The target is an ERCC4 domain-containing protein from Nitratifractor.

Target sequence: MPVIAEGTPPTRLVFTFPEDWRVSKFDASSFYRDRVQWLEGMKAVDILAAHDDLLQLIEIKDFRGHSRQNLAKQQNGRLLNDVAKKFVDTFAAMIGAKRLGLEEFAPFYTLLCTREEAKVEVILFLERDLSEKALRHYKLTLADLTLKLRHLMSAYNVRCRVLDRRHLPASTPWKVK

Starting minibinder: GGGDDDDDDFSDEELYRLRRQLLRLKRRARRELREALADPDADEDELEELEDLVHDLEFFDFDIDDLR

Backbone model:
């Protein structure tokens, strides 16, 4: 079963995918680090994941312990713009991978670039320290973030999700600890 | 002033702001659902997600008085 870890103990997040999924820690790949990053300012998502006709790009934002920074970004809308740019830069990187014929990334760029029926999801996995008061209306907050992300990504015909461990749909095929 | 005695409780002003935000979000979500329903190429999974989103927002409207 593919496993991707983000962060360090004791707060490390561990994503576990079913064994028939194709998964890449994209921002740790040599392609990203040694080639994509030659262009200053190019960004990337943390995880590429593919199964059947579904491609998921997962950006992990772990703000536990940084609530002041989280508040400022949320108030200015900067978080979602930064995240959307990571999704778009990853699209550009996948075009490059396809044109270079990189076998490592073929499951991902085929779904993104070639198969018209493929579903592309962009996922912001957002962990924060939430007070009991904040938790009581947090679904409203997640809905607001989702609608804003959908607006930013409207040119790309993708599905948008904003999730965390407390709000992971039961239908989600992978798990996070 | 809208401040209450306890940070755990929602003041009347805070509830008013939440209701206004909820109304804005419901209108936006309903608009996106209507647009997706009108699109003959709409993805069935996207429609289900938008319907779930609208449902969650409408259900939260029922819960908002319980925050007081």
């Amino acid at each position: 079963m593919p496993v991707i870890a983000e962060g360090t103990p004791p707060t490390r997040l561990v994503f576990t995918f079913p064994e028939d999924w194709r998964v890449s820690k994209f921002d740790a790949s040599s392609f990203y680090r040694d080639r994509v990053q030659w262009l200053e300012g190019m960004k990337a998502v943390d995880i590429l994941a593919a199964h059947d006709d579904l491609l998921q790009l997962i950006e992990i934002k772990d703000f536990r312990g940084h609530s002041r920074q989280n508040l400022a970004k949320q108030q200015n809308g900067r978080l979602l713009n930064d995240v959307a740019k990571k999704f778009v830069d990853t699209f550009a990187a996948m075009i490059g991978a396809k044109r270079l014929g990189l076998e490592e990334f073929a499951p991902f760029y085929t779904l993104l670039c070639t198969r018209e029926e493929a579903k592309v999801e962009v996922i912001l996995f957002l962990e924060r320290d939430l007070s009991e008061k904040a938790l009581r209306h947090y679904k409203l907050t997640l809905a607001d973030l989702t609608l804003k992300l959908r607006h930013l990504m409207s040119a790309y015909n993708v599905r948008c999700r904003v999730l965390d461990r407390r709000h992971l749909p039961a239908s989600t095929p992978w798990k996070v600890k | 002033g809208g401040g209450d005695d306890d940070d755990d409780d929602f003041s009347d002003e805070e509830l008013y702001r939440l209701r206004r935000q909820l109304l804005r979000l419901k209108r936006r979500a309903r608009r996106e659902l209507r647009e997706a329903l009108a699109d003959p190429d709409a993805d069935e999974d996207e429609l289900e997600e938008l319907e779930d989103l609208v449902h969650d927002l409408e259900f939260f409207d029922f819960d908002i008085d319980d925050l007081r």

Every structure here is computed, and every effect on binding is a model's judgement of the interface rather than a measurement.

Candidate 1, E32G+E46M, is a poorer predicted binder than the starting design. Both binder glutamates form salt bridges with the target's Arg150, and Glu46 also lies against Arg159. Without them, the binder cannot be placed reliably. Lost charge pairing is a plausible cause, though glycine may also weaken the second helix. The start remains the working design.

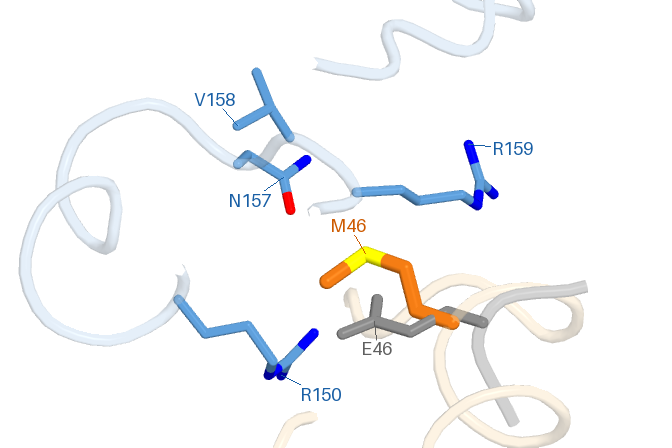
E46M near the target's Arg150 and Arg159, with the old side chain gray, the new one orange and target residues blue. These views use one predicted model apiece and draw its polar contacts as dashes; only those that persist from model to model count as bonds in the text.

Candidate 2, F10I+L22I, is predicted to impair binding severely. The binder's loop residue Phe10 rests against the target's Lys133 and His137, while Leu22 meets the target's Leu140. No dependable binding arrangement emerges after the swaps. Both positions stay hydrophobic, so shape probably matters, but either swap could be responsible.

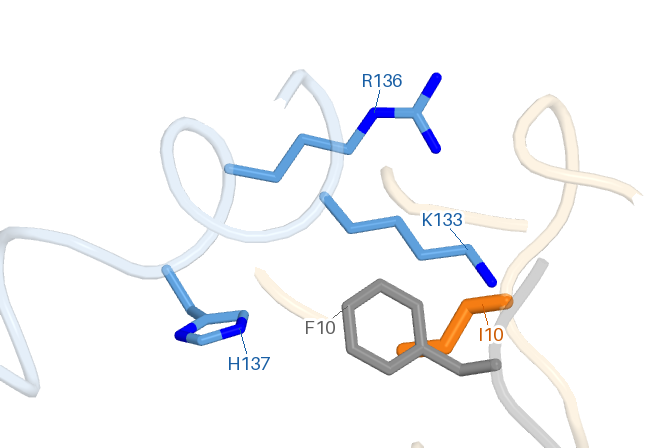
F10I with the target's Lys133, Arg136 and His137.

Candidate 3, F60L+L67M, leaves predicted binding about the same. In the binder's third helix, Leu60 gives up the ring's contact with the target's His137 but keeps Leu140 and touches Lys139. Met67 stays against the target's Arg136 without the earlier backbone hydrogen bond. This end seems tolerant of other hydrophobic shapes, and the working design stands.

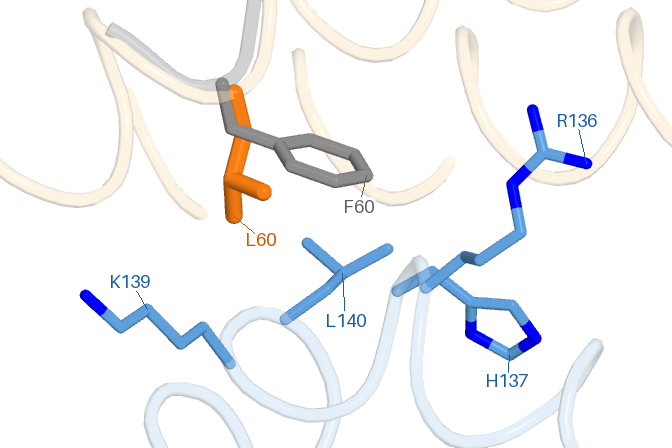
F60L with the target's His137, Lys139 and Leu140.

Candidate 4, D6S+L53I, performs on a par in silico and is not kept. Binder position 6 has no lasting target contact with either residue. At position 53, isoleucine retains the target's Leu147 and trades Ala143 for Thr146, apparently an even exchange for a side chain of the same size.

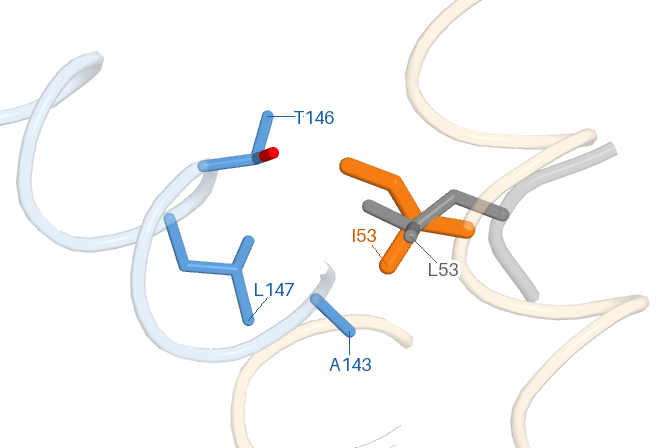
L53I with the target's Ala143, Thr146 and Leu147.

Candidate 5, Q21L+L50P, underperforms in silico. The binder's Gln21 and Leu50 originally lie against the target's Leu140 and Arg150, respectively, and the variant's placement is uncertain. Proline lacks the backbone NH that a helix needs, making it a natural suspect, though the swaps are not separated.

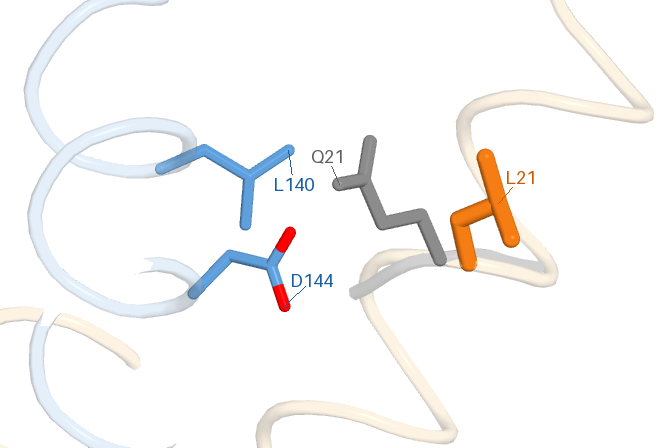
Q21L, laid onto the earlier design's pose, with the target's Leu140 and Asp144.

Candidate 6, L25V, is predicted to improve binding. In the binder's second helix, valine keeps contact with the target's Leu140 and Asp144 and exchanges Leu147 for Ala143. The binder's Gln21 also gains a hydrogen bond to Asp144. The shorter side chain may let the two helices settle together more snugly. This becomes the working design.

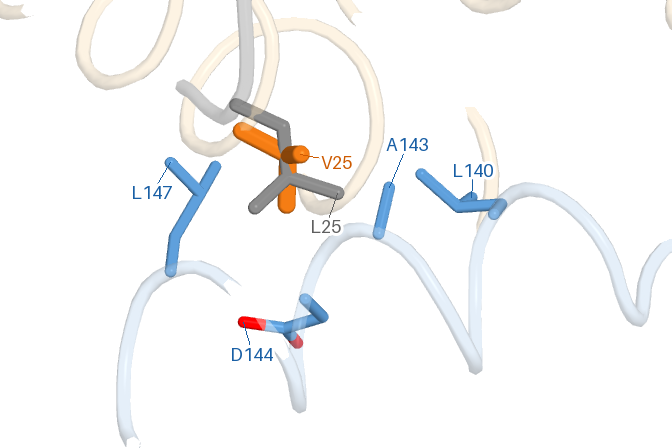
L25V with the target's Leu140, Ala143, Asp144 and Leu147.

Candidate 7, R28Y+F60L, is a poorer predicted binder. Tyrosine preserves the contact of the binder's Arg28 with the target's Leu147 but loses its hydrogen bond to His151. Leu60 keeps the target's Leu140 and loses His137. Since F60L was tolerated in candidate 3, suspicion falls on replacing the long, flexible arginine, although the backgrounds differ.

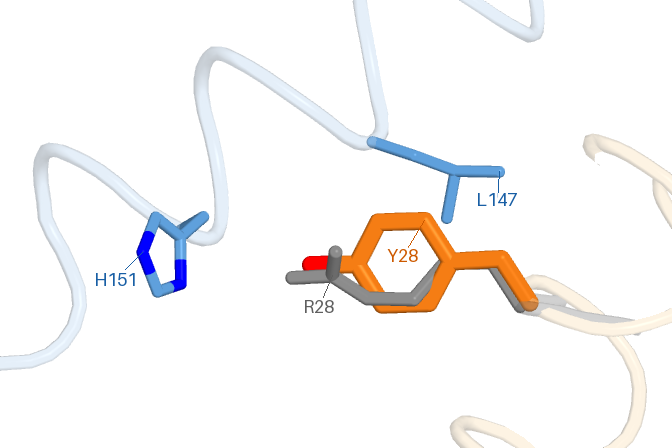
R28Y with the target's Leu147 and His151.

Candidate 8, D45N+E49D, outperforms the working design in silico. The binder's Asn45 gives up salt bridges to the target's Lys119 and Arg159, only grazing the latter, while the shorter acid at 49 switches from Arg161 to Arg159. Elsewhere, the binder's Leu57 gains contact with Leu140, and Leu67 a backbone hydrogen bond to Arg136. Acid placement may matter more than total charge along these basic target strands. Both swaps are carried forward, with the credit undivided.

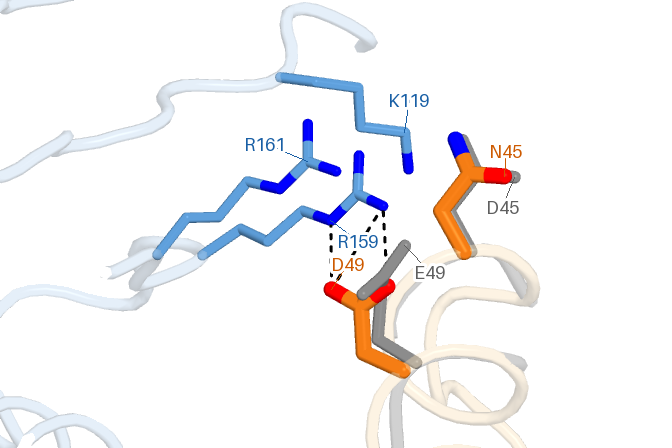
E49D and D45N with the target's Lys119, Arg159 and Arg161.

With candidate 9, L18D, predicted binding falls sharply. The binder's Leu18 lies against the target's His137, and with aspartate there the model finds no convincing complex. A short, charged side chain likely covers the ring poorly and is costly to remove from water.

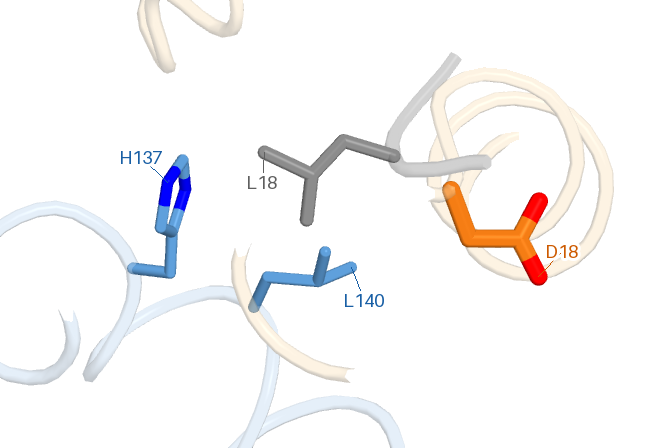
L18D with the target's His137 and Leu140.

Candidate 10, E32Q+L53M, makes no clear difference in silico. The binder's Gln32 replaces a salt bridge to the target's Arg150 with hydrogen bonds to that residue and the backbone of Leu147. Met53 covers the target's Ala143, Thr146 and Leu147, as leucine does. The binder's Arg28 gains a salt bridge to Asp144, and Glu46 a contact with Arg159. These additions may offset the lost charge pair, but the candidate is not adopted.

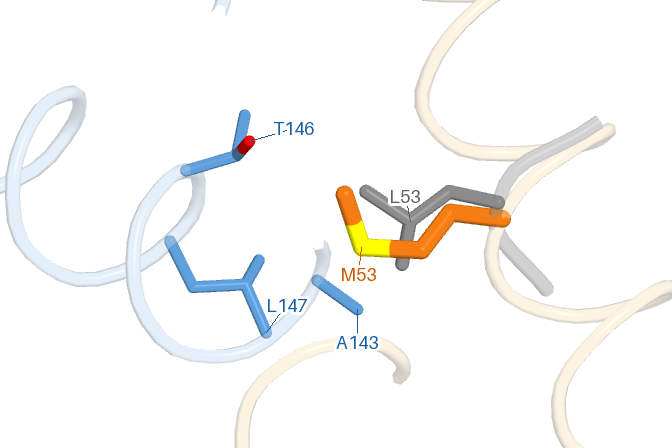
L53M with the target's Ala143, Thr146 and Leu147.

Candidate 11, L53A, is a far poorer predicted binder. Alanine loses leucine's steady contacts with the target's Ala143, Thr146 and Leu147, and the binder's Leu57 loses Leu140. With isoleucine and methionine tolerated in earlier pairs, this single swap suggests that position 53 needs enough hydrophobic bulk to reach the target helix.

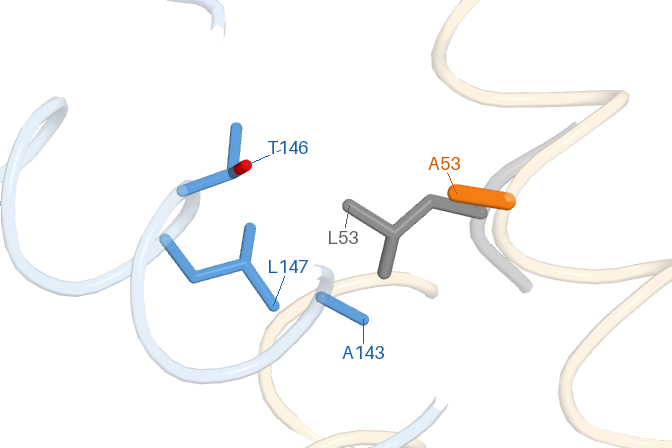
L53A with the target's Ala143, Thr146 and Leu147.

Candidate 12, D8G, has little effect on predicted binding and is set aside. Binder position 8, in the first helix, makes a backbone hydrogen bond to the target's Arg136 before and after. Such a bond needs no side chain, which probably explains the tolerance.

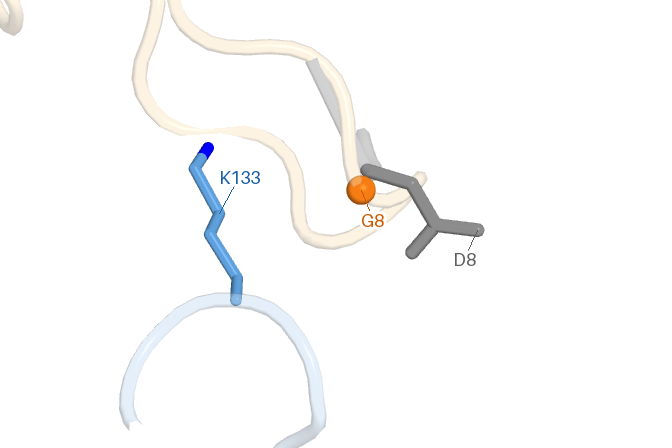
D8G with the target's Lys133.

Candidate 13, D56N+F60T, roughly matches the working design in silico without replacing it. The binder's Asn56 sits more fully against the target's Lys139 than aspartate does, while Thr60 loses His137 and merely brushes Lys139 and Leu140. The binder's Asp43 also loses close contact with Lys119, and Leu67 its hydrogen bond to Arg136. The contacts do not readily explain why these losses cost so little.

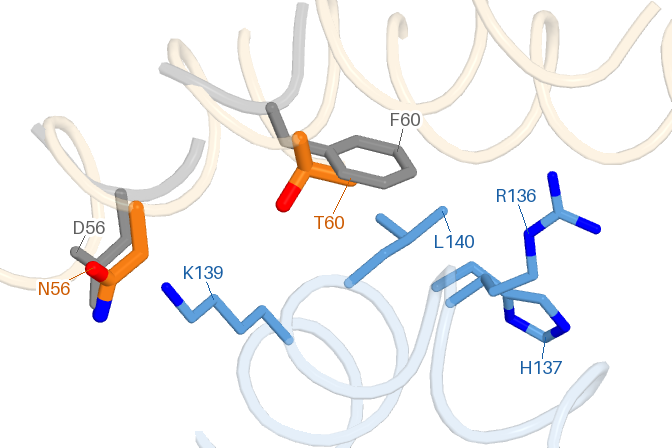
F60T and D56N with the target's Arg136, His137, Lys139 and Leu140.

Candidate 14, E14D+E32Y, underperforms badly in silico. The binder's Asp14 keeps the salt bridge to the target's Lys133, whereas Tyr32 lies against Leu147 and Arg150 with no charge pairing. The binder's Asp49 gains a bridge to Arg161, but Asp8 loses its bond to Arg136, and Leu57 leaves Leu140 and Ala143. Either the bulky ring or the shortened acid might shift the binder out of register.

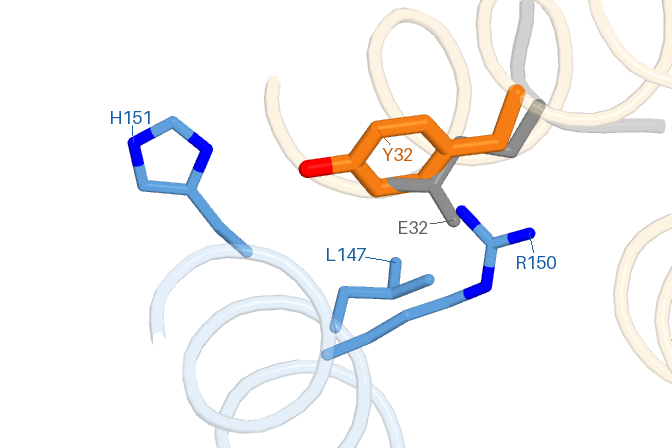
E32Y with the target's Leu147, Arg150 and His151.

Candidate 15, A36M+L53M, is a better predicted binder. Met36, in the binder's second helix, just reaches the target's Arg150, where alanine has no stable contact. Met53 retains the target's Ala143, Thr146 and Leu147, and the binder's Glu46 gains contact with Arg159. L53M brought no net gain alongside E32Q, so Met36 may contribute, but neither methionine is tested alone. Both join the working design.

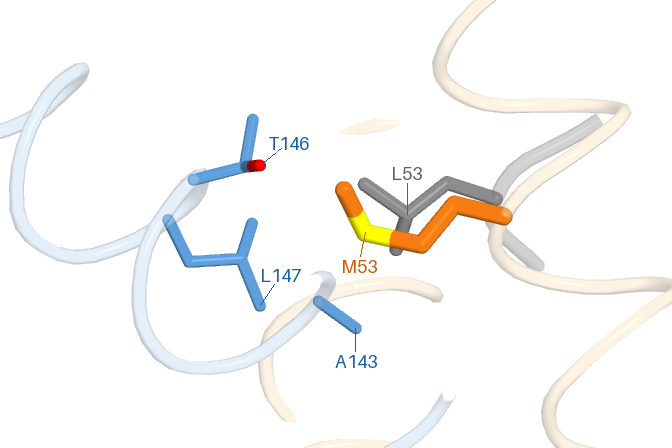
L53M with the target's Ala143, Thr146 and Leu147.

Candidate 16, L18Y, is predicted to impair binding. Tyrosine keeps contact with the target's His137 and even adds a hydrogen bond to it, yet the distant binder residue Asp43 loses close contact with Lys119. Taken with L18D, this suggests that the site prefers a medium-sized, nonpolar side chain.

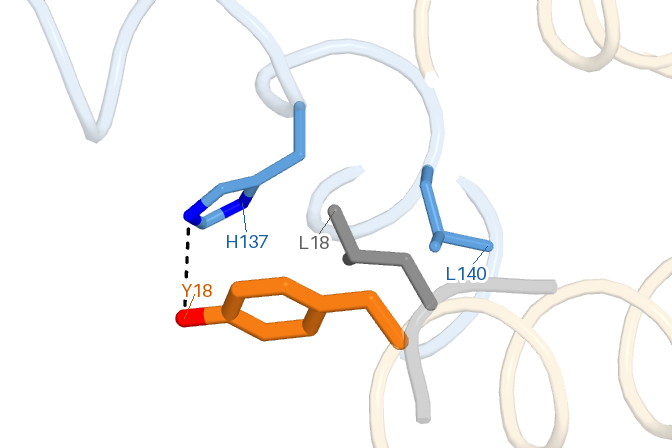
L18Y with the target's His137 and Leu140.

Predicted binding is essentially unchanged by candidate 17, L50T+D52Q, which is not retained. The binder's Thr50 hydrogen-bonds to the target's Arg150 in place of leucine's nonpolar contact, and position 52 stays off the target. Arginine offers both a hydrocarbon stem and a polar tip, which may be why either side chain serves.

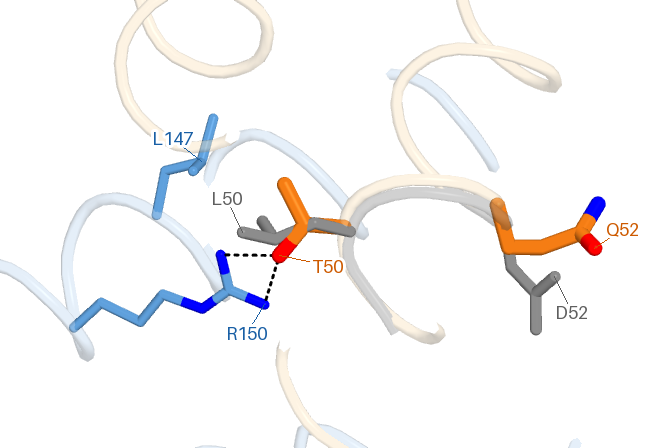
L50T and D52Q with the target's Leu147 and Arg150.

Candidate 18 repeats D8G on the current working design and again comes out about level in silico. Here the binder's Asp8 only skims the target's Lys133 and Arg136, while glycine makes a backbone hydrogen bond to Arg136. The acidic side chain again seems dispensable, but removing it offers no clear advantage.

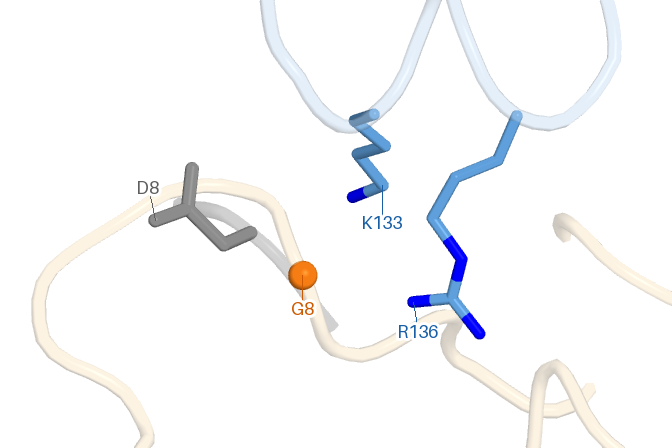
D8G with the target's Lys133 and Arg136.

The best design overall is candidate 15, carrying L25V+A36M+D45N+E49D+L53M. It is a far better predicted binder than the start, with a confidently modelled interface.

Final sequence: GGGDDDDDDFSDEELYRLRRQLLRVKRRARRELREMLADPDADENELEDLEDMVHDLEFFDFDIDDLR

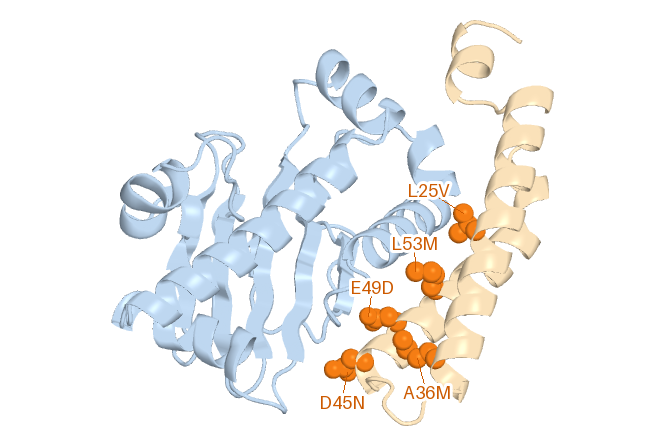
The final complex, with the target pale blue, the binder pale orange and side chains that differ from the start as orange spheres.

The predictions favor a binder that covers the target helix from Lys133 to His151 with carefully sized hydrophobic side chains. Binder position 53 needs bulk against Ala143, Thr146 and Leu147, from methionine, leucine or isoleucine, while position 25 does better with compact valine. Leucine is preferred at 18, against the target's His137. The binder's Phe10, Leu22 and Leu57 complete this surface, although none is tested alone.

Around it, the modelled interface relies on polar partners: the binder's Glu14 for Lys133, Gln21 and Arg24 for Asp144, Glu32 and Glu46 for Arg150, Asp43 for Lys119, and Asp49, beside neutral Asn45, for Arg159. Binder positions 6, 8, 52, 56, 60 and 67 appear more forgiving, and 50 accepts threonine.

The predictions argue most directly against alanine at binder position 53 and aspartate or tyrosine at 18. Paired swaps also counsel caution about removing both acids facing Arg150, placing proline in the third helix, putting tyrosine at 28 or 32, or changing Phe10 and Leu22 together to isoleucine.